Client: Which surface of the target, a Cyanovirin-N domain-containing protein, does this 69-residue minibinder cover?

The target sequence is: MKVRNLAPLAAAIAPSLACLHSAGSVLFPSSGPVLQTAYIVDDGRSVCDSGRGHWVEGSQWRISCIGGYGMRIATDGVDVWYDTPHGSFRWQHTGGRSDSAFAWDNWKFC

The starting binder is: NNNFYAFLLQAAGRGRKMSRRQKKDMMEALRELMKIMRREMKSGKRPASREARKQFRMVMRQYRRMMRA

Modelled complex:
Amino acid sequence: MKVRNLAPLAAAIAPSLACLHSAGSVLFPSSGPVLQTAYIVDDGRSVCDSGRGHWVEGSQWRISCIGGYGMRIATDGVDVWYDTPHGSFRWQHTGGRSDSAFAWDNWKFC
Amino acid sequence: NNNFYAFLLQAAGRGRKMSRRQKKDMMEALRELMKIMRREMKSGKRPASREARKQFRMVMRQYRRMMRA
């Protein structure tokens, strides 16, 4: 008789992102793009928030996150890179856009 | 370059000087943002989420602050 090891429910309890909420907006005055706000709530936890700080790195904004997390957004607000202790992810924001502003309110991995 | 924080400081009377043109451009962009957000909240088949309303209120506060400057 083959005895299964005691390897538990690793697959059943493997860290998976529950609903991730990414929201924010960018403004496009004539002087160039300006980040109004950006944040991520991951499984109900605020992990990244531009209100805690943000700065420019190359052609991206870097958003302040809690330890172990990272977030960057292209200056037009579309491409986003998100790093977690469990993996790194990339997607594109969708939302309402005009010549002067872009706003997103997206849910991922739900 | 991100000048939004500089605009907020000027609106509060505490920052480096900003041109009237830069303030006008930023206020026009904020007005467009409010129009986008309002349209998105109205076009949904469901009531706007709590987070969407919170974000809209935040943008309105930013706009009012700049208006008072």

Consultant: It covers a face of beta strands and their adjoining loops. The binder's second helix makes most of the contact, lying across target Leu27 and reaching Pro29, Ser30, Ser100 and Ala101. The first helix meets target Val34, and the third meets target Gln36 and Tyr39. All structures and binding outcomes here come from computation, not measurement.

Client: The starting binder is the current lead. Does mutating Asp25 to Thr, Glu51 to Asp and Val59 to Ile improve its fit to the target?

Consultant: No, predicted binding worsens greatly. Binder Asp25 rests against target Pro29 and hydrogen-bonds to target Ser30, while the other two positions only graze the surface. The variant cannot be placed reliably, and no single mutation can be blamed.

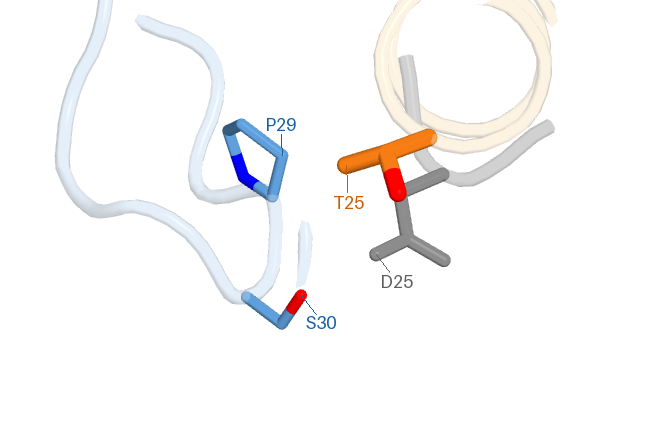
Asp25 to Thr, overlaid on the earlier pose near target Pro29 and Ser30, with the old side chain gray, the new one orange and target residues blue. Here and below, any dashes link polar atoms that lie close in one sampled model; some don't hold up in repeat predictions, and the text doesn't count them.

Client: How would you characterise the outcome of Glu51 to Tyr?

Consultant: Predicted binding is about unchanged. This third-helix position trades a faint contact with target Tyr39 for packing against target His21. The new contact brings no evident benefit, so the mutation is not kept.

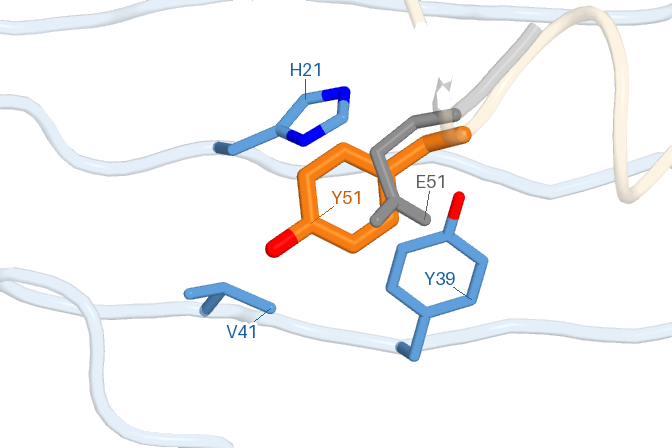
Glu51 to Tyr, with target His21, Tyr39 and Val41.

Client: Would Asp25 to Glu be expected to bind less well than the current lead?

Consultant: No, comparable binding is expected. The longer acid hydrogen-bonds to target Ser30, including its backbone, but stops packing against target Pro29, and the binder shifts. These changes may offset each other. Asp25 stays.

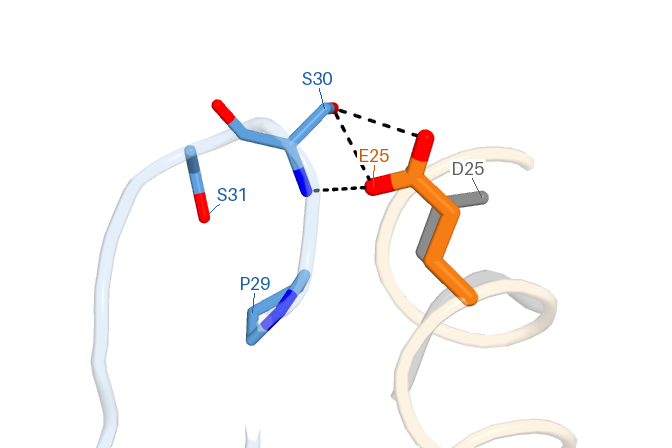
Asp25 to Glu, with target Pro29, Ser30 and Ser31.

Client: Is binding enhanced by Glu32 to Tyr?

Consultant: No, it is predicted to be greatly diminished. Glu32, on the binder's second helix, lies against target Ser100. With tyrosine, no dependable bound arrangement emerges, perhaps because a rigid ring suits this polar loop poorly.

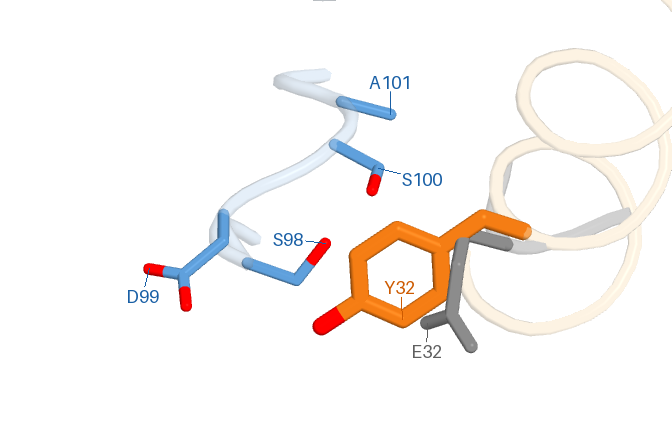
Glu32 to Tyr, overlaid on the earlier pose beside target Ser98 through Ala101.

Client: Should I expect Glu40 to Thr to leave binding intact, or change it?

Consultant: Expect it to stay intact. Glu40, further along the binder's second helix, only brushes target Gly96, and threonine makes no lasting contact. Little seems lost or gained, and the current lead stands.

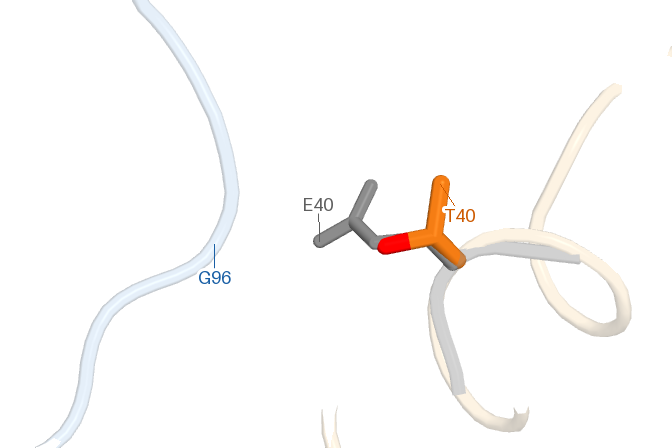
Glu40 to Thr, with target Gly96.

Client: Does the trial combining Asn2 to Tyr, Glu40 to Asp and Glu51 to Trp improve complementarity?

Consultant: No, computed binding worsens sharply. The original residues are all peripheral, with binder Asn2 skimming the area around target Leu35 and Trp61. The variant has no trustworthy placement, so contacts cannot show whether the added rings or the shorter acid are responsible.

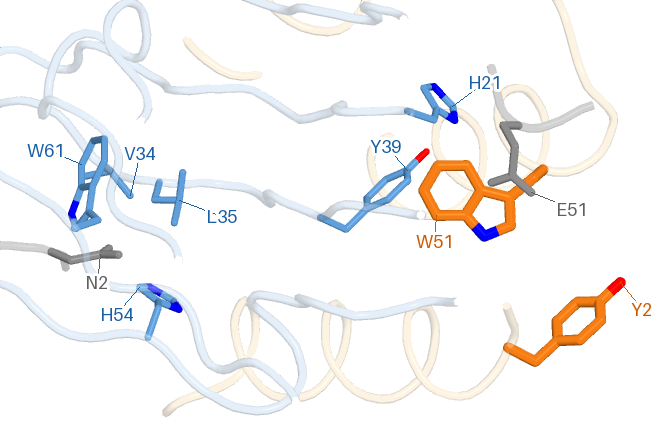
Asn2 to Tyr and Glu51 to Trp, overlaid on the earlier pose near target His21, Leu35, Tyr39 and Trp61.

Client: Characterise the outcome of Val59 to Arg.

Consultant: Severely impaired binding is predicted. Valine on the third helix lightly touches target Gln36, and the arginine variant yields no convincing complex. A long, charged side chain may be hard to accommodate there.

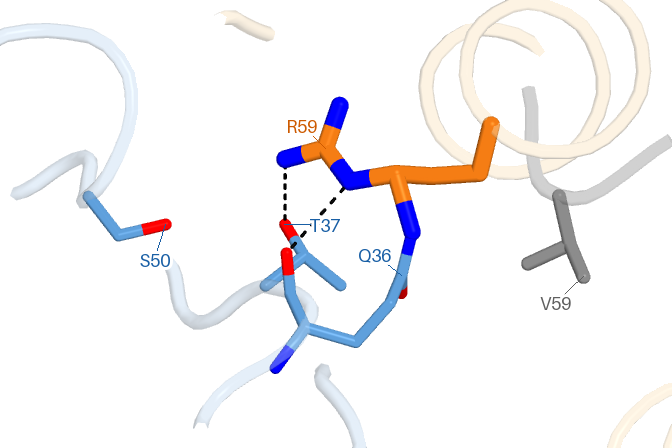
Val59 to Arg, with target Gln36, Thr37 and Ser50.

Client: Would Glu40 to Met be expected to bind less well than the current lead?

Consultant: No, better binding is predicted, and this becomes the current lead. Where glutamate hardly reaches target Gly96, methionine settles against target Ala103, Trp104 and Asp105. Binder Ala29 also gains contact with target Ser100. A long, flexible, nonpolar side chain seems to cover a stretch of strand that the shorter threonine misses.

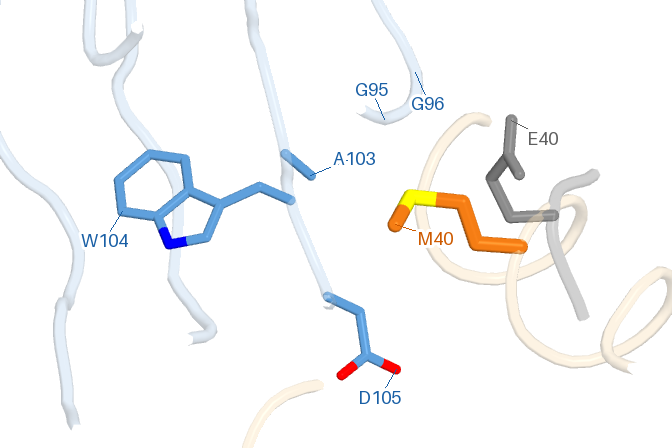
Glu40 to Met, with target Gly96, Ala103, Trp104 and Asp105.

Client: Is binding enhanced by adding Phe7 to Leu, Gln55 to Asp and Met66 to Leu?

Consultant: Yes, it is predicted to be enhanced, and all three join the current lead. On the third helix, Gln55 hydrogen-bonds to target Thr37 and lies against both it and Tyr39. Aspartate engages only the tyrosine, adding a hydrogen bond, which suits a carboxylate near a hydroxyl. Binder Ala29 loses its contact with target Ser100. Positions 7 and 66 make no consistent target contact before or after, but could affect helix packing, so the credit belongs to the set.

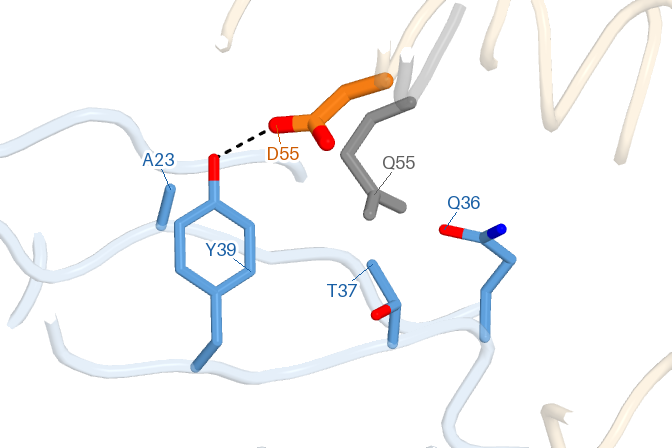
Gln55 to Asp, with target Thr37 and Tyr39.

Client: Should I expect Glu32 to Leu to preserve binding, or change it?

Consultant: Expect a large change for the worse. Glutamate sits against target Ser100, whereas the leucine variant finds no reliable position. Taken with tyrosine, this suggests that the site disfavors hydrophobic bulk.

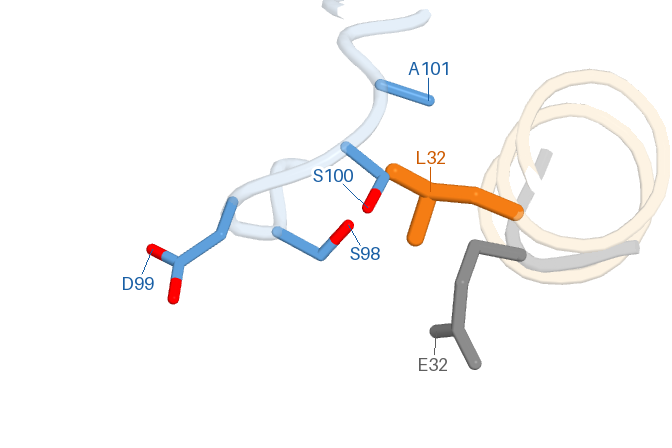
Glu32 to Leu, overlaid on the earlier pose beside target Ser98 through Ala101.

Client: Do Tyr5 to Trp, Asp25 to Ile and Asp55 to Trp improve the fit?

Consultant: No, modelled binding is far worse. Binder Trp5 meets target Val34, where tyrosine only grazes target Gln36. Binder Trp55 spreads over the strands around target Ser25, Thr37 and Trp104 and hydrogen-bonds to target Gln36, but the bond to target Tyr39 is gone. Binder Ile25 still touches target Pro29 but loses the bonds to Ser30. The extra packing may not repay those polar losses, though the mutations cannot be separated.

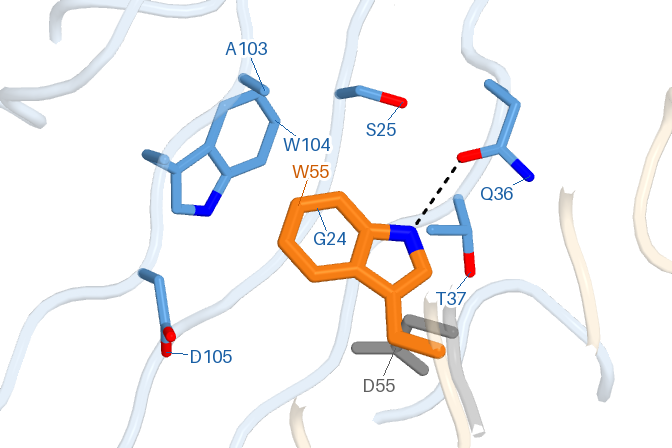
Asp55 to Trp, with target Ser25, Gln36, Thr37 and Trp104.

Client: Characterise the trial with Glu32 to Gln, Arg46 to Val and Asp55 to Ile.

Consultant: Impaired binding is predicted. Binder Gln32 still meets target Ser100, and loop position 46 trades a glancing touch on target Trp107 for packing against target Asp105. Binder Ile55 stays beside target Tyr39 without the hydrogen bond. Elsewhere, binder Ala29 gains target Ser100 and binder Leu33 loses target Ala101. The missing bond and altered charges are both plausible causes.

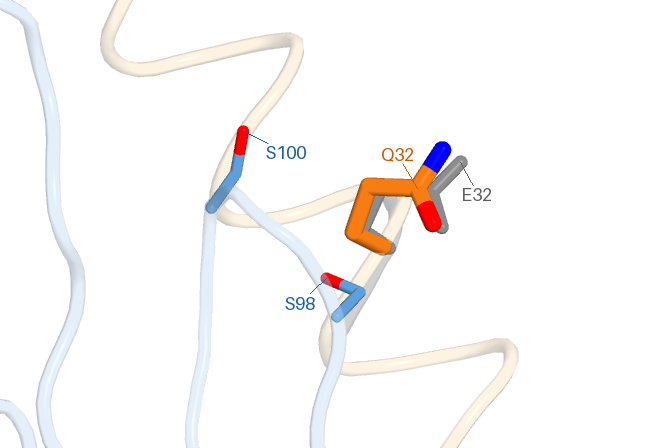
Glu32 to Gln, with target Ser98 and Ser100.

Client: Would Leu33 to Ala be expected to bind less well than the current lead?

Consultant: Yes, weaker binding is predicted. This second-helix leucine nestles among target Ser25, Leu27, Gln36 and Ala101, while alanine scarcely reaches Leu27 and Ala101. Binder Ala29, Ile36 and Arg46 pick up contacts, but Glu32 leaves target Ser100 and Asp55 loses its bond to target Tyr39. The smaller side chain probably leaves the centre underfilled.

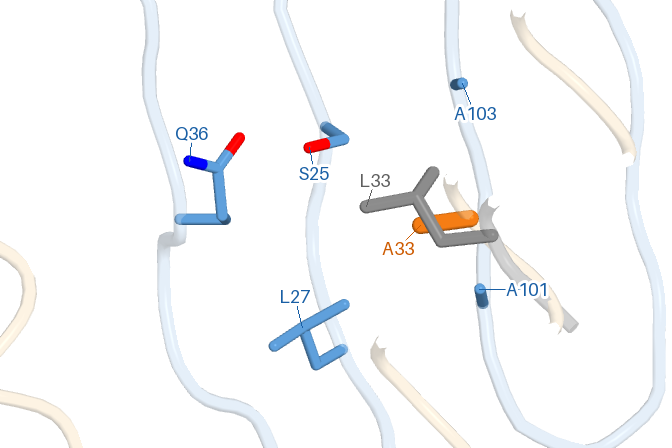
Leu33 to Ala, with target Ser25, Leu27, Gln36 and Ala101.

Client: Is binding enhanced by Leu33 to Glu?

Consultant: No, predicted binding falls steeply, and no credible complex replaces the one built around leucine. Glutamate has more reach than alanine, but burying its charge against target Leu27 and Ala101 is likely costly.

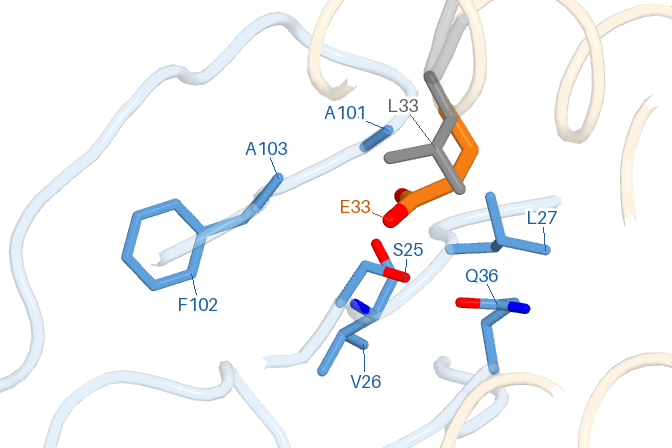
Leu33 to Glu, overlaid on the earlier pose near target Ser25, Leu27, Gln36 and Ala101.

Client: Should I expect Ala6 to Ser to leave binding intact, or change it?

Consultant: Expect a change for the better, making this the current lead. Alanine on the first helix has no persistent target contact, and serine only brushes target His54. However, binder Leu7 now packs against target Gln36, and the backbone of binder Ala11 hydrogen-bonds to target Ser31. The benefit may be indirect, through how the helix sits, since serine's own contact explains little.

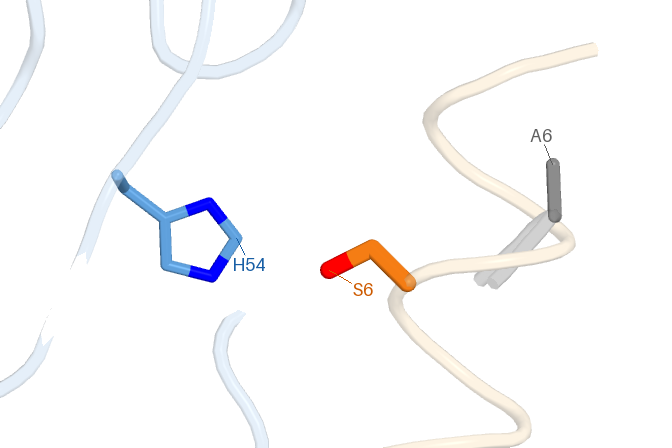
Ala6 to Ser near target His54, with the old binder overlaid on the new pose.

Client: Does Glu32 to Asn improve complementarity?

Consultant: No, predicted binding worsens. Asparagine replaces packing against target Ser100 with a hydrogen bond to it. Staying polar appears less damaging than tyrosine or leucine, but glutamate's length or charge may matter more than that bond.

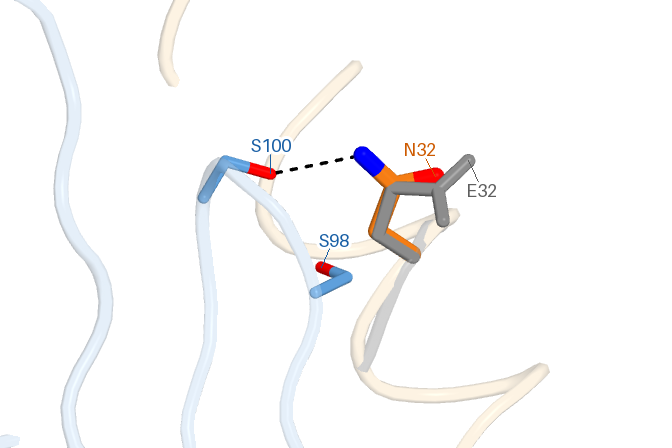
Glu32 to Asn, with target Ser98 and Ser100.

Client: How would you characterise Ala29 to Glu?

Consultant: Binding is predicted to be heavily impaired. Alanine's methyl group on the second helix sits against target Leu27, and the variant cannot be positioned with confidence. Glutamate probably brings too much size and charge to a close, nonpolar contact.

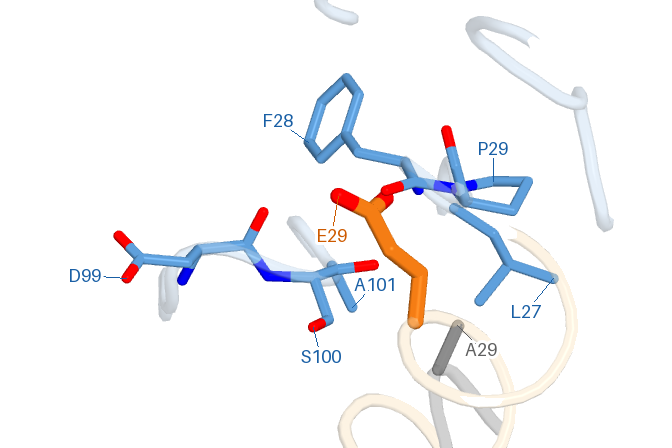
Ala29 to Glu, overlaid on the earlier pose near target Leu27, Pro29 and Ser100.

Client: Would the variant with Asn3 to Trp, Leu7 to Ile and Asp25 to Asn be expected to bind less well than the current lead?

Consultant: Yes, much weaker binding is predicted. Position 3 has only marginal contacts either way. Binder Leu7 lies against target Val34 and Gln36, contacts that isoleucine does not hold, and binder Gln10 loses its hydrogen bond to the backbone of target Leu35. Binder Asn25 still meets target Pro29 and bonds to Ser30, through that residue's backbone. A disturbed first helix may explain the loss, but the removed charge could also contribute.

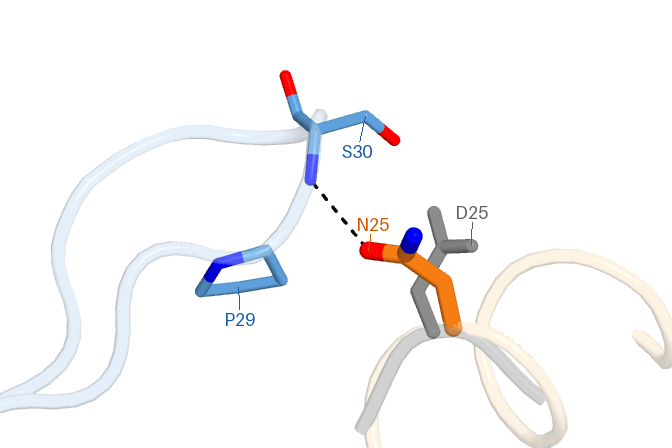
Asp25 to Asn, with target Pro29 and Ser30.

Client: Is binding enhanced by Met40 to Gln?

Consultant: No, computed binding is diminished. Methionine's packing against target Ala103 and Trp104 gives way to a hydrogen bond with the Ala103 backbone. The two side chains are similar in length, which suggests that nonpolar character matters here as well as reach. Methionine stays.

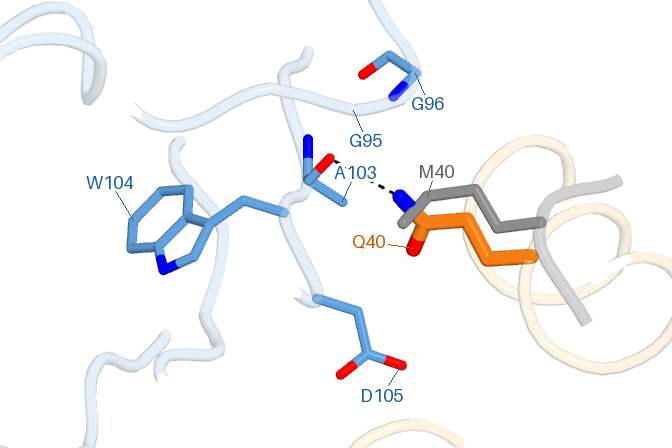
Met40 to Gln, with target Ala103, Trp104 and Asp105.

Client: Which design is best overall?

Consultant: The one carrying Ala6 to Ser, Phe7 to Leu, Glu40 to Met, Gln55 to Asp and Met66 to Leu. It is predicted to bind far better than the start, with a confidently modelled interface.

Its sequence is: NNNFYSLLLQAAGRGRKMSRRQKKDMMEALRELMKIMRRMMKSGKRPASREARKDFRMVMRQYRRLMRA

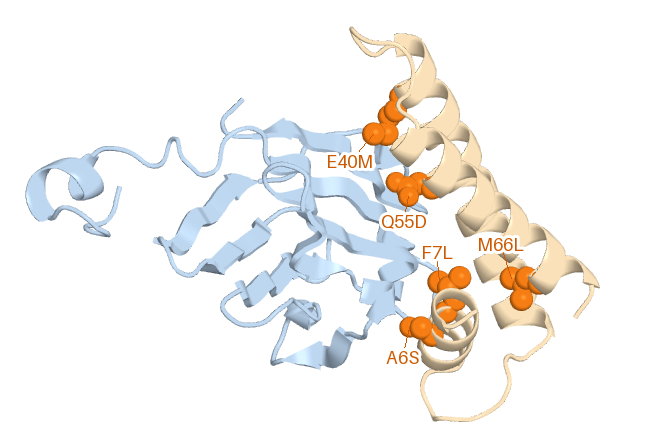
The final complex, with the target pale blue, the binder pale orange and side chains that differ from the start as orange spheres.

Client: What does this target want from a binder?

Consultant: The predictions favor a second helix with a nonpolar face: small Ala29 against target Leu27, larger Leu33 filling the centre, and long Met40 reaching target Ala103 and Trp104. Binder Met26, Leu30 and Ile36 extend that face, although no trial tests them.

Around it, they favor acidic side chains: Asp or Glu at 25 for target Ser30, Glu at 32 beside target Ser100, and Asp at 55 for target Tyr39, the last supported only by combined mutations. On the first helix they favor Ser6, with Leu7 against target Val34 and Gln36. Hydrogen bonds from binder Gln10 to target Leu35 and His54, binder Ala11 to target Ser31, and binder Gln62 to target Gln36 add to the modelled interface.

They disfavor glutamate at 29 or 33, a smaller residue at 33, hydrophobic bulk at 32 and arginine at 59. They also argue against trading packing for a hydrogen bond at 32 or 40, which weakens predicted binding in both places.